Client: The target is a carboxymuconolactone decarboxylase-like domain-containing protein from Burkholderiales.

Target sequence: MSPRLNYHALAPKSAKALTQLAFTAGATLDKRLKELVNLRVSQINGCAFCIDMHWAELLRMGLEPRQVNALAGWREAHRFFDPKDRAALNWAEAVNAIPHRVPGDADFEELKRHFSEAEIAELTFCVGAIRVWNVLNASFHTPVPETPYVVG

Starting minibinder: GKEEFEKTVKEFDLSPKMLKVLEEYVRRAEKTKTDKEFFALKREIMKKAKKVAKDDEELADFIYLTHLYWWINKLQ

The two are predicted to dock like this:
């Protein structure tokens, strides 16, 4: 299937700015955690290109296939996701649900138990950035390639 | 393809060292025949880019340009 638009070529300034944001957002966070958030948000938003890419990255980083496969069920998968992971995933899902709901005080207080305020800001930027990628790739039908895209 | 990509590259202020890495990427990527070869090359190129990048901004610009190249020339 051909993409609807090649937005990278058609809107280079915007695509460059988004790439900069994606690179800097969460640079101080655990890379594994950032990729789990990227994959989970992409699953919720149904962005197949993003799901494929971040799934492949997690496997390349050495995560067990069972752990990555269980991500959608993280609330029940205590074997694979510790309290810090779970706080981040809960926050990511709550932020991604705007406008349908806004993260609550209880969500924020639980997050503060595991992350500094600076890390929370960075995590929230990560959710925003992946959401923008999801919007673009899903809206413009970025195809799932034969081999998952690798940033490098 | 190639002319479109080169026009976009001119909009960036890449250092001479990074431009050299980008030119190597493009030249060698044109010769790859499989995705496996292409992404093996990309990993090698990214290692070089990380060594010569003057700052995080230049590295992110390089990341964008390598992705744009793939879109224009490989994603079909």
């Amino acid at each position: 299937m051909s993409p609807r638009l090649n937005y990278h070529a058609l809107a280079p300034k915007s695509a460059k700015a988004l790439t900069q944001l994606a690179f800097t957002a969460g640079a101080t966070l655990d890379k594994r955690l950032k990729e789990l958030v990227n994959l989970r948000v992409s699953q919720i938003n149904g962005c197949a290109f993003c799901i494929d890419m971040h799934w492949a990255e997690l496997l390349r980083m050495g995560l067990e296939p069972r752990q990555v496969n269980a991500l959608a069920g993280w609330r029940e998968a205590h074997r694979f996701f510790d309290p810090k992971d779970r706080a981040a995933l809960n926050w990511a899902e709550a932020v991604n649900a705007i406008p349908h709901r806004v993260p609550g005080d209880a969500d924020f207080e639980e997050l503060k138990r595991h992350f500094s305020e600076a890390e929370i800001a960075e995590l929230t930027f990560c959710v925003g950035a992946i959401r923008v990628w999801n919007v673009l790739n899903a809206s413009f039908h970025t195809p799932v390639p034969e081999t998952p895209y690798v940033v490098g | 393809g190639k002319e479109e990509f080169e026009k976009t590259v001119k909009e960036f202020d890449l250092s001479p060292k990074m431009l050299k890495v980008l030119e190597e990427y493009v030249r060698r990527a044109e010769k790859t025949k499989t995705d496996k070869e292409f992404f093996a090359l990309k990993r090698e190129i990214m290692k070089k880019a990380k060594k010569v990048a003057k700052d995080d901004e230049e590295l992110a610009d390089f990341i964008y340009l390598t992705h744009l190249y793939w879109w224009i020339n490989k994603l079909q």

Consultant: All structures and outcomes here are computed predictions, not measurements.

Client: Are E4Q, F39H and D56K together neutral for predicted binding?

Consultant: No, they are predicted to be detrimental, so the starting design remains the baseline. The binder's Phe39 lies against target Thr147, Tyr149 and Val150, and its Asp56 against Phe23, while Glu4 only grazes the target. Polar histidine may suit the Phe39 patch poorly, but the variant has no reliable placement to confirm this.

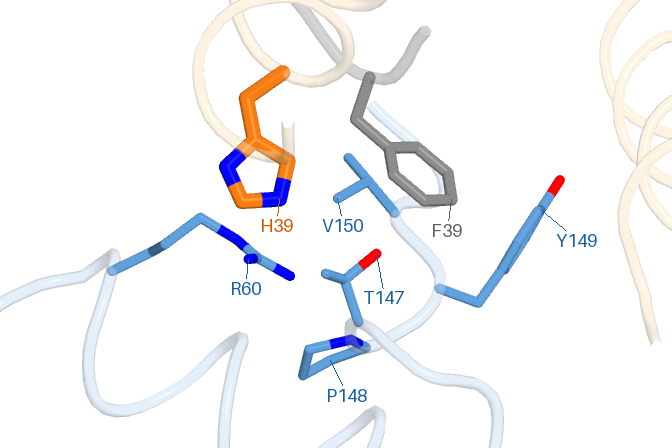
F39H near target Thr147, Tyr149 and Val150, with the old side chain gray, the new one orange and target residues blue. The close-ups each come from a single predicted structure, whose polar contacts are dashed; the text goes by what most predictions agree on, which may be fewer bonds.

Client: Could K42W with W71K weaken the modelled interaction?

Consultant: Yes, it likely weakens it greatly, leaving no dependable pose. Binder Lys42 hydrogen-bonds to the backbone of target Val150 and Val151, and binder Trp71 rests on Pro3, Asn6, His8 and Thr142. The swap plausibly sacrifices both a flexible donor and a broad packing surface.

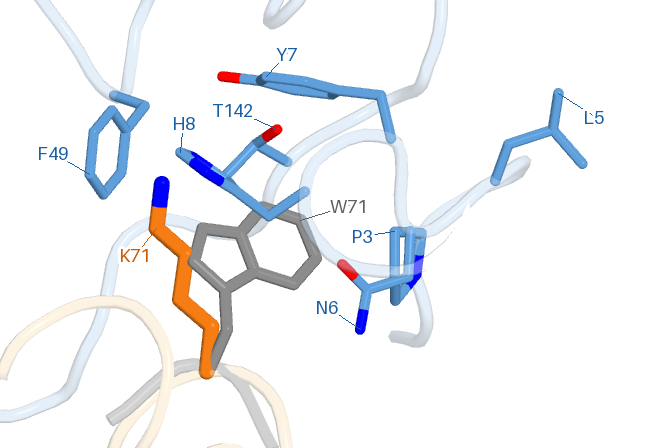
W71K beside target Pro3, Asn6, His8 and Thr142.

Client: After R43E and A60F, does predicted binding go down?

Consultant: Yes, it goes down in the model. Binder residue 43 loses its faint touch on target Val150. Phe60 meets target Gln20 and Phe23 as alanine does, but binder Asp56 and Leu59 come off Phe23, suggesting that the ring crowds them out.

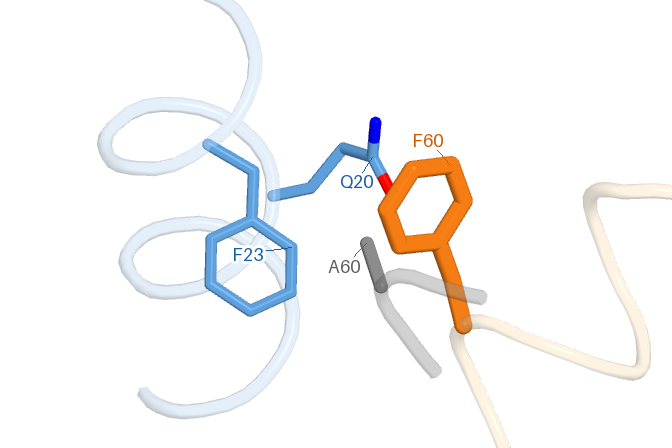
A60F beside target Gln20 and Phe23.

Client: Is T8I with W71F a neutral step?

Consultant: No, it is predicted to be beneficial and becomes the baseline. Binder Ile8 reaches target Ala9, where threonine makes no lasting contact. Phe71 keeps all of tryptophan's target partners, so a smaller ring seems sufficient. Either substitution could account for the gain.

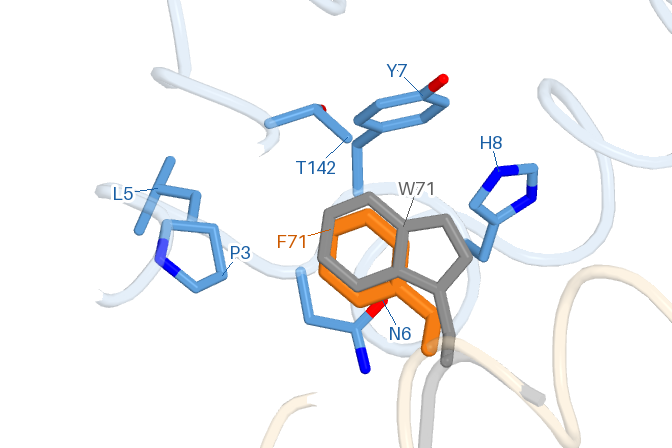
W71F beside target Pro3, Asn6, His8 and Thr142.

Client: Could W70Y and L75Q weaken the predicted interaction?

Consultant: Unlikely; they should strengthen it, and both carry forward. Binder Tyr70 keeps target Tyr149 but gives up Phe49 and Pro145, while Gln75 touches Pro143 as leucine does. Binder Phe71 now reaches target Phe49 and forms a backbone hydrogen bond to Asn6, perhaps because its smaller neighbour lets it settle.

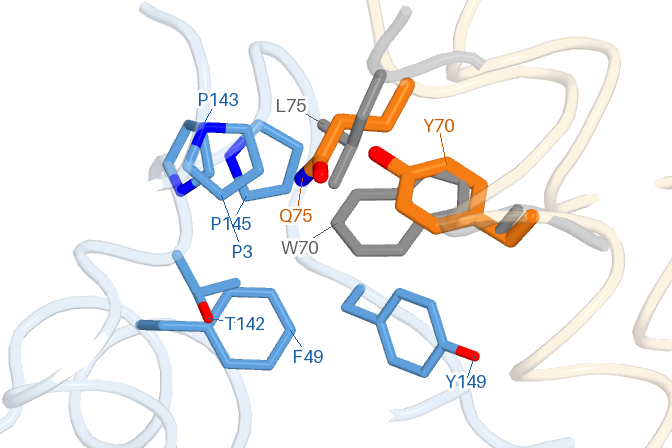
W70Y and L75Q near target Phe49, Pro143, Pro145 and Tyr149.

Client: Does modelled binding drop after K50E and Y64R?

Consultant: Yes, it is predicted to drop sharply, with no credible pose. Binder Lys50 donates a hydrogen bond to the backbone of target Gly152, which glutamate cannot do. Binder Tyr64 covers target Pro12, Ala15, Lys16 and Thr19, where arginine would remove an aromatic face and put positive charge near Lys16.

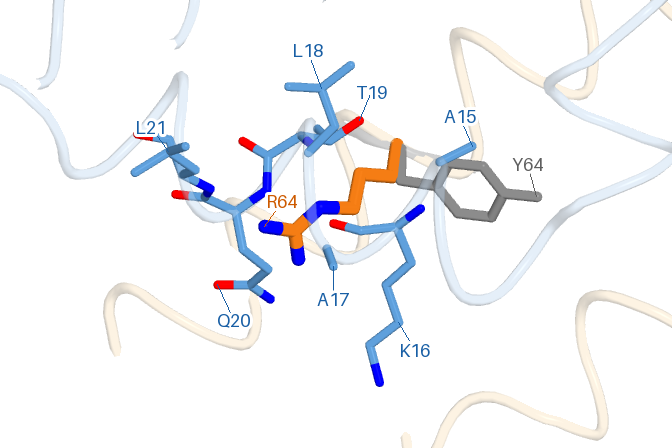
Y64R laid onto the earlier design's pose, near target Ala15, Lys16 and Thr19.

Client: Is the combination of L59I, I63R and H67Y neutral?

Consultant: No, it is predicted to be very detrimental, and the binder's placement becomes uncertain. Its Leu59 and Ile63, on helix 4, both lean on target Phe23, and its His67 hydrogen-bonds to Tyr149. A charge against Phe23 or a larger ring at 67 could each be responsible.

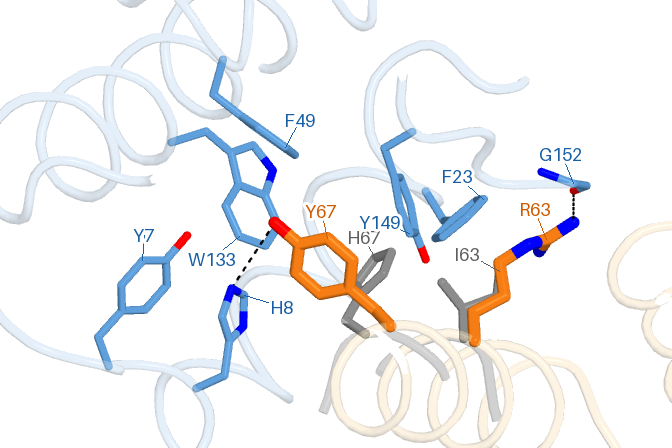
H67Y and I63R near target His8, Phe23 and Tyr149.

Client: Could E4D, F39Y and F71M weaken the modelled interaction?

Consultant: Yes, probably by a lot, and no trustworthy pose emerges. Binder Glu4 is peripheral, so suspicion falls on the other two. Tyrosine adds a hydroxyl where Phe39 meets target Tyr149 and Val150, and methionine removes the ring that sits among target His8, Phe49 and Tyr149.

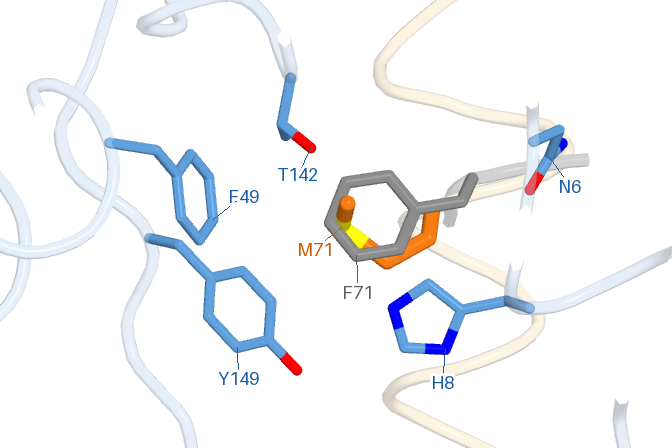
F71M beside target His8, Phe49, Thr142 and Tyr149.

Client: After F12W and I63Y, does predicted binding fall?

Consultant: Yes, steeply, and the model finds no convincing arrangement. In the baseline, binder Phe12 lies along target Lys16, and binder Ile63 against Thr19 and Phe23. Both replacements are bulkier, so a lack of room is a reasonable guess.

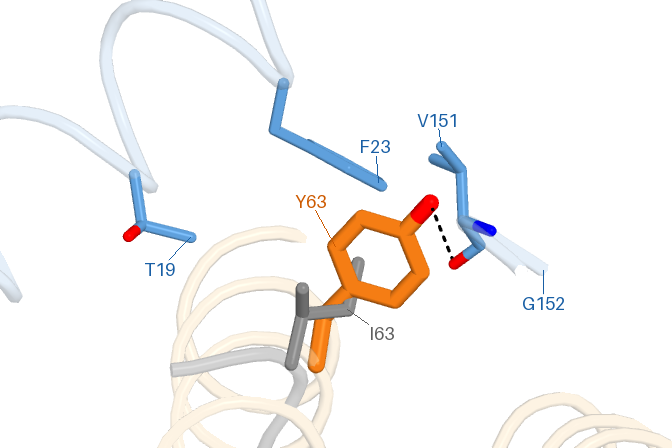
I63Y beside target Thr19 and Phe23.

Client: Are D35W and D56W a neutral pair?

Consultant: No, they are predicted to be highly detrimental. Binder Trp35 touches target Glu146 and Thr147 but loses aspartate's hydrogen bond to the Glu146 backbone. Trp56 spreads from target Phe23 to Thr24 and Ala27, while binder Lys50 loses its bond to Gly152. The added surface apparently fails to compensate.

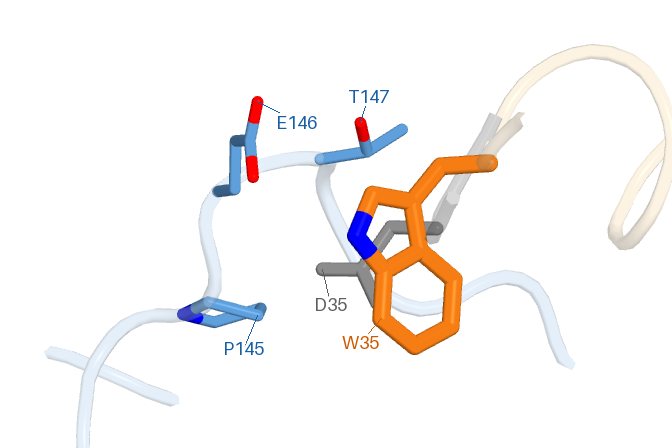
D35W beside target Pro145, Glu146 and Thr147.

Client: Could Y70R with F71W weaken the predicted interaction?

Consultant: Yes, it likely weakens it severely, with no reliable pose. Binder Tyr70 and Phe71 both contact target Tyr149. The starting design accommodates Trp71, which casts suspicion on arginine replacing a ring, though tryptophan may also fit this baseline less well.

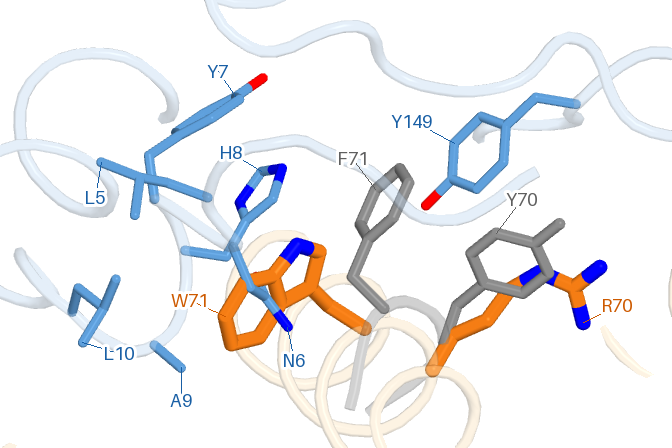
F71W and Y70R laid onto the earlier design's pose, near target Asn6, His8 and Tyr149.

Client: Does modelled binding go down after Y25F, A53F and A60S?

Consultant: No, it is predicted to go up instead, giving a new baseline. Binder residues 25 and 53 have no steady target contact before or after, and Ser60 keeps alanine's partners, target Gln20 and Phe23. Elsewhere, binder Ile8 and Phe12 pick up target Ala9 and Pro12, and the Lys36 backbone bonds to Thr147. The substituted residues' own contacts don't explain the gain.

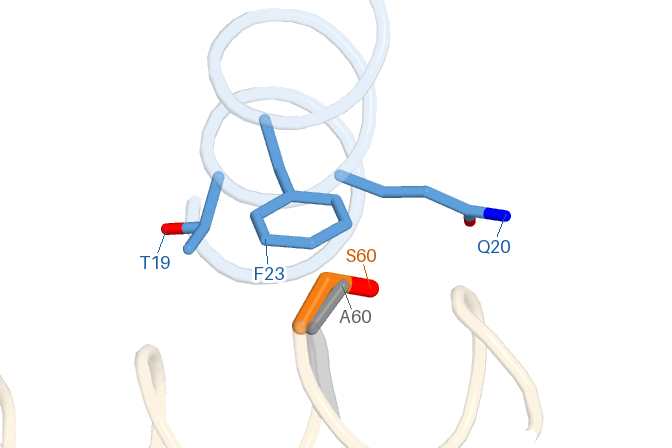
A60S beside target Thr19, Gln20 and Phe23.

Client: Is Y64E with F71L neutral?

Consultant: No, it is predicted to be detrimental. Binder Glu64 hydrogen-bonds to target His8 and Thr19 but lacks tyrosine's packing against Pro12 and Lys16. Leu71 keeps target Asn6 and His8 while losing Phe49, Thr142 and Tyr149. The new polar bonds seem a poor trade for two rings.

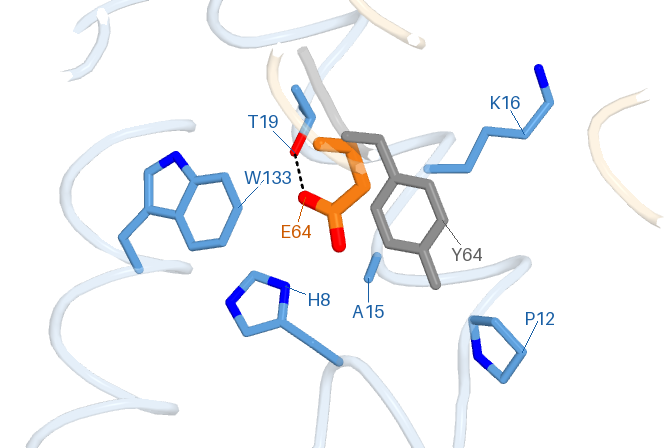
Y64E among target His8, Pro12, Lys16 and Thr19.

Client: Could L59M and F71I weaken the modelled interaction?

Consultant: Yes, it likely weakens greatly. Binder Met59 still meets target Phe23, but Ile71 keeps only Asn6, and binder Ile8 and Phe12 lose contact with Pro12. A short, branched side chain probably cannot span the site that Phe71 fills.

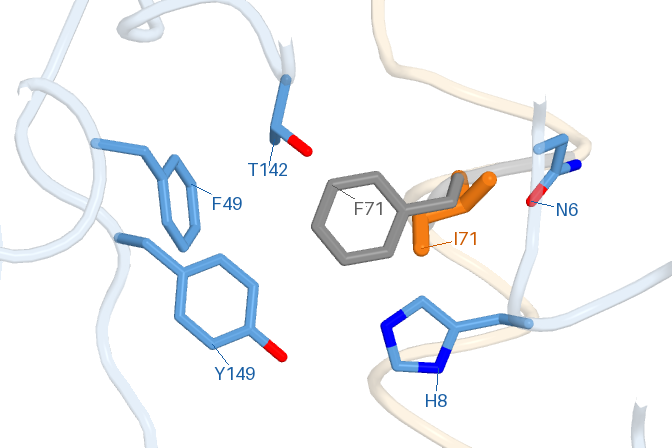
F71I near target Asn6, His8, Phe49 and Tyr149.

Client: After L59M with F71Y, does predicted binding go down?

Consultant: Yes, it goes down in the model, though less, and the baseline stands. Binder Tyr71 keeps target His8, Thr142 and Tyr149 but loses Phe49 and the bond to Asn6. Only position 71 differs from the previous step, so tyrosine is favored over isoleucine, presumably for its ring. The shared L59M may contribute to both losses.

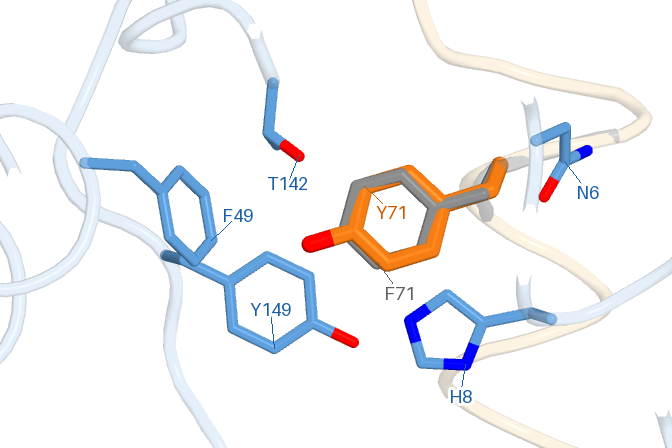
F71Y near target Asn6, His8, Phe49 and Tyr149.

Client: Is T34H with F39W a neutral change?

Consultant: No, it is predicted to be strongly detrimental. Binder residue 34, in a loop, only brushes target Glu146 either way. Trp39 keeps phenylalanine's packing and adds hydrogen bonds to target Thr147 and Pro148, yet binder Ile8 and Phe12 come away from Pro12. The larger ring may shift the whole binder.

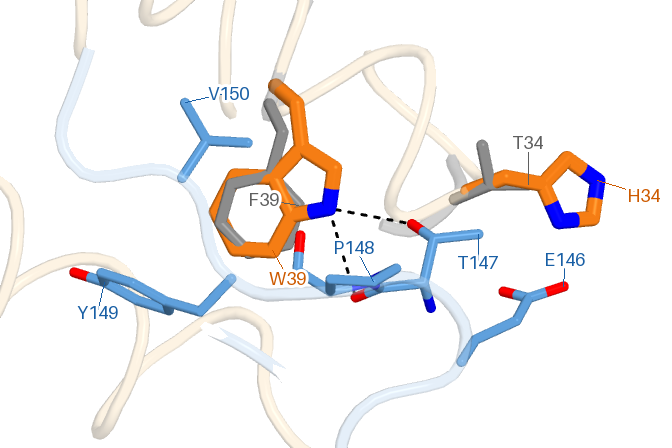
F39W and T34H along target Glu146 to Val150.

Client: Could Y64W and Q75M weaken the predicted interaction?

Consultant: Unlikely; they should strengthen it, and they enter the baseline. Binder Trp64 covers target Ala15, Lys16 and Thr19, giving up Pro12 and tyrosine's bond to the His8 backbone. Met75 touches target Pro3 as well as Pro143, and binder Phe12 and His67 gain Lys13 and Thr19 respectively. Nonpolar packing may outweigh the lost bond.

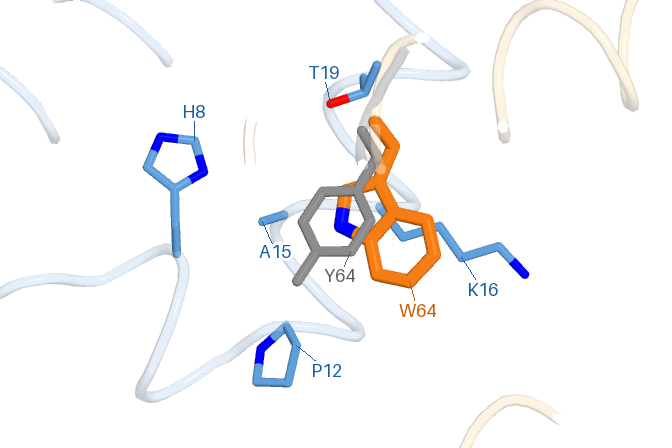
Y64W beside target Ala15, Lys16 and Thr19.

Client: Does modelled binding fall after F12M, W64Y and M75L?

Consultant: Yes, it is predicted to fall, so the baseline is kept. Binder Tyr64 regains its bond to the target's His8 backbone, but Leu75 misses Pro3. Met12 only skims target Lys16, whereas phenylalanine covers Pro12, Lys13 and Lys16. Tyr64 features in earlier baselines, so the lost packing at 12 and 75 is a plausible cause.

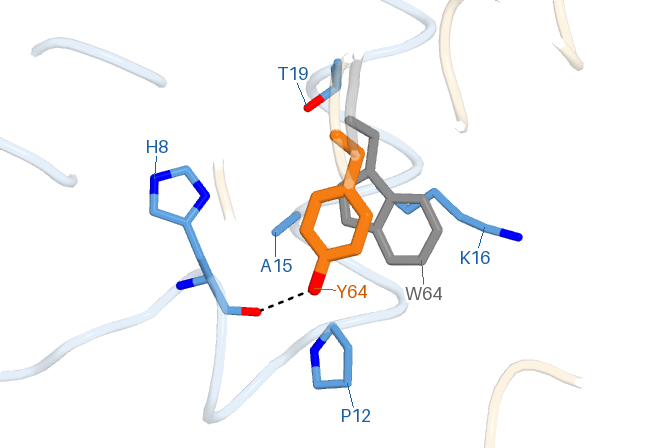
W64Y among target His8, Pro12, Ala15, Lys16 and Thr19.

Client: Which design comes out best overall?

Consultant: The current baseline, with T8I, Y25F, A53F, A60S, Y64W, W70Y, W71F and L75M relative to the start. It is predicted to bind far better than the starting design, with a confidently modelled interface.

Final sequence: GKEEFEKIVKEFDLSPKMLKVLEEFVRRAEKTKTDKEFFALKREIMKKAKKVFKDDEELSDFIWLTHLYYFINKMQ

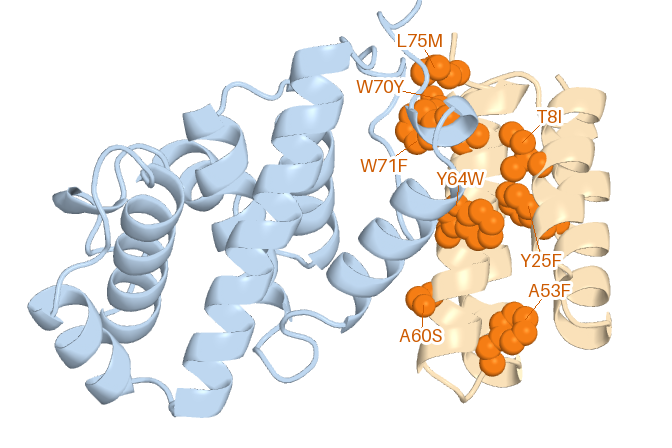
The whole final complex, with the target pale blue, the binder pale orange and side chains that differ from the start as orange spheres.

Client: What does this target want from a binder?

Consultant: Since the substitutions come in groups, most single-position preferences are inferences. The predictions favor a largely nonpolar face on binder helix 4: Leu59 and Ile63 against target Phe23, a small residue at 60, and an aromatic at 64 over Ala15, Lys16 and Thr19. Further along, they favor binder His67 and Tyr70 against target Tyr149, Phe71 among His8, Phe49 and Tyr149, and Met75 reaching Pro3 and Pro143.

On binder helix 1, they favor Ile8 and Phe12 around target Pro12. On helix 3, they favor Phe39 against the target's tail, with Asp35, Lys42 and Lys50 hydrogen-bonding to that tail's backbone.

The predictions argue against charges at binder positions 63, 64, 70 and 71, aliphatic replacements for Phe71, and extra bulk at 35, 39, 56, 60 or 63, even when it brings new contacts.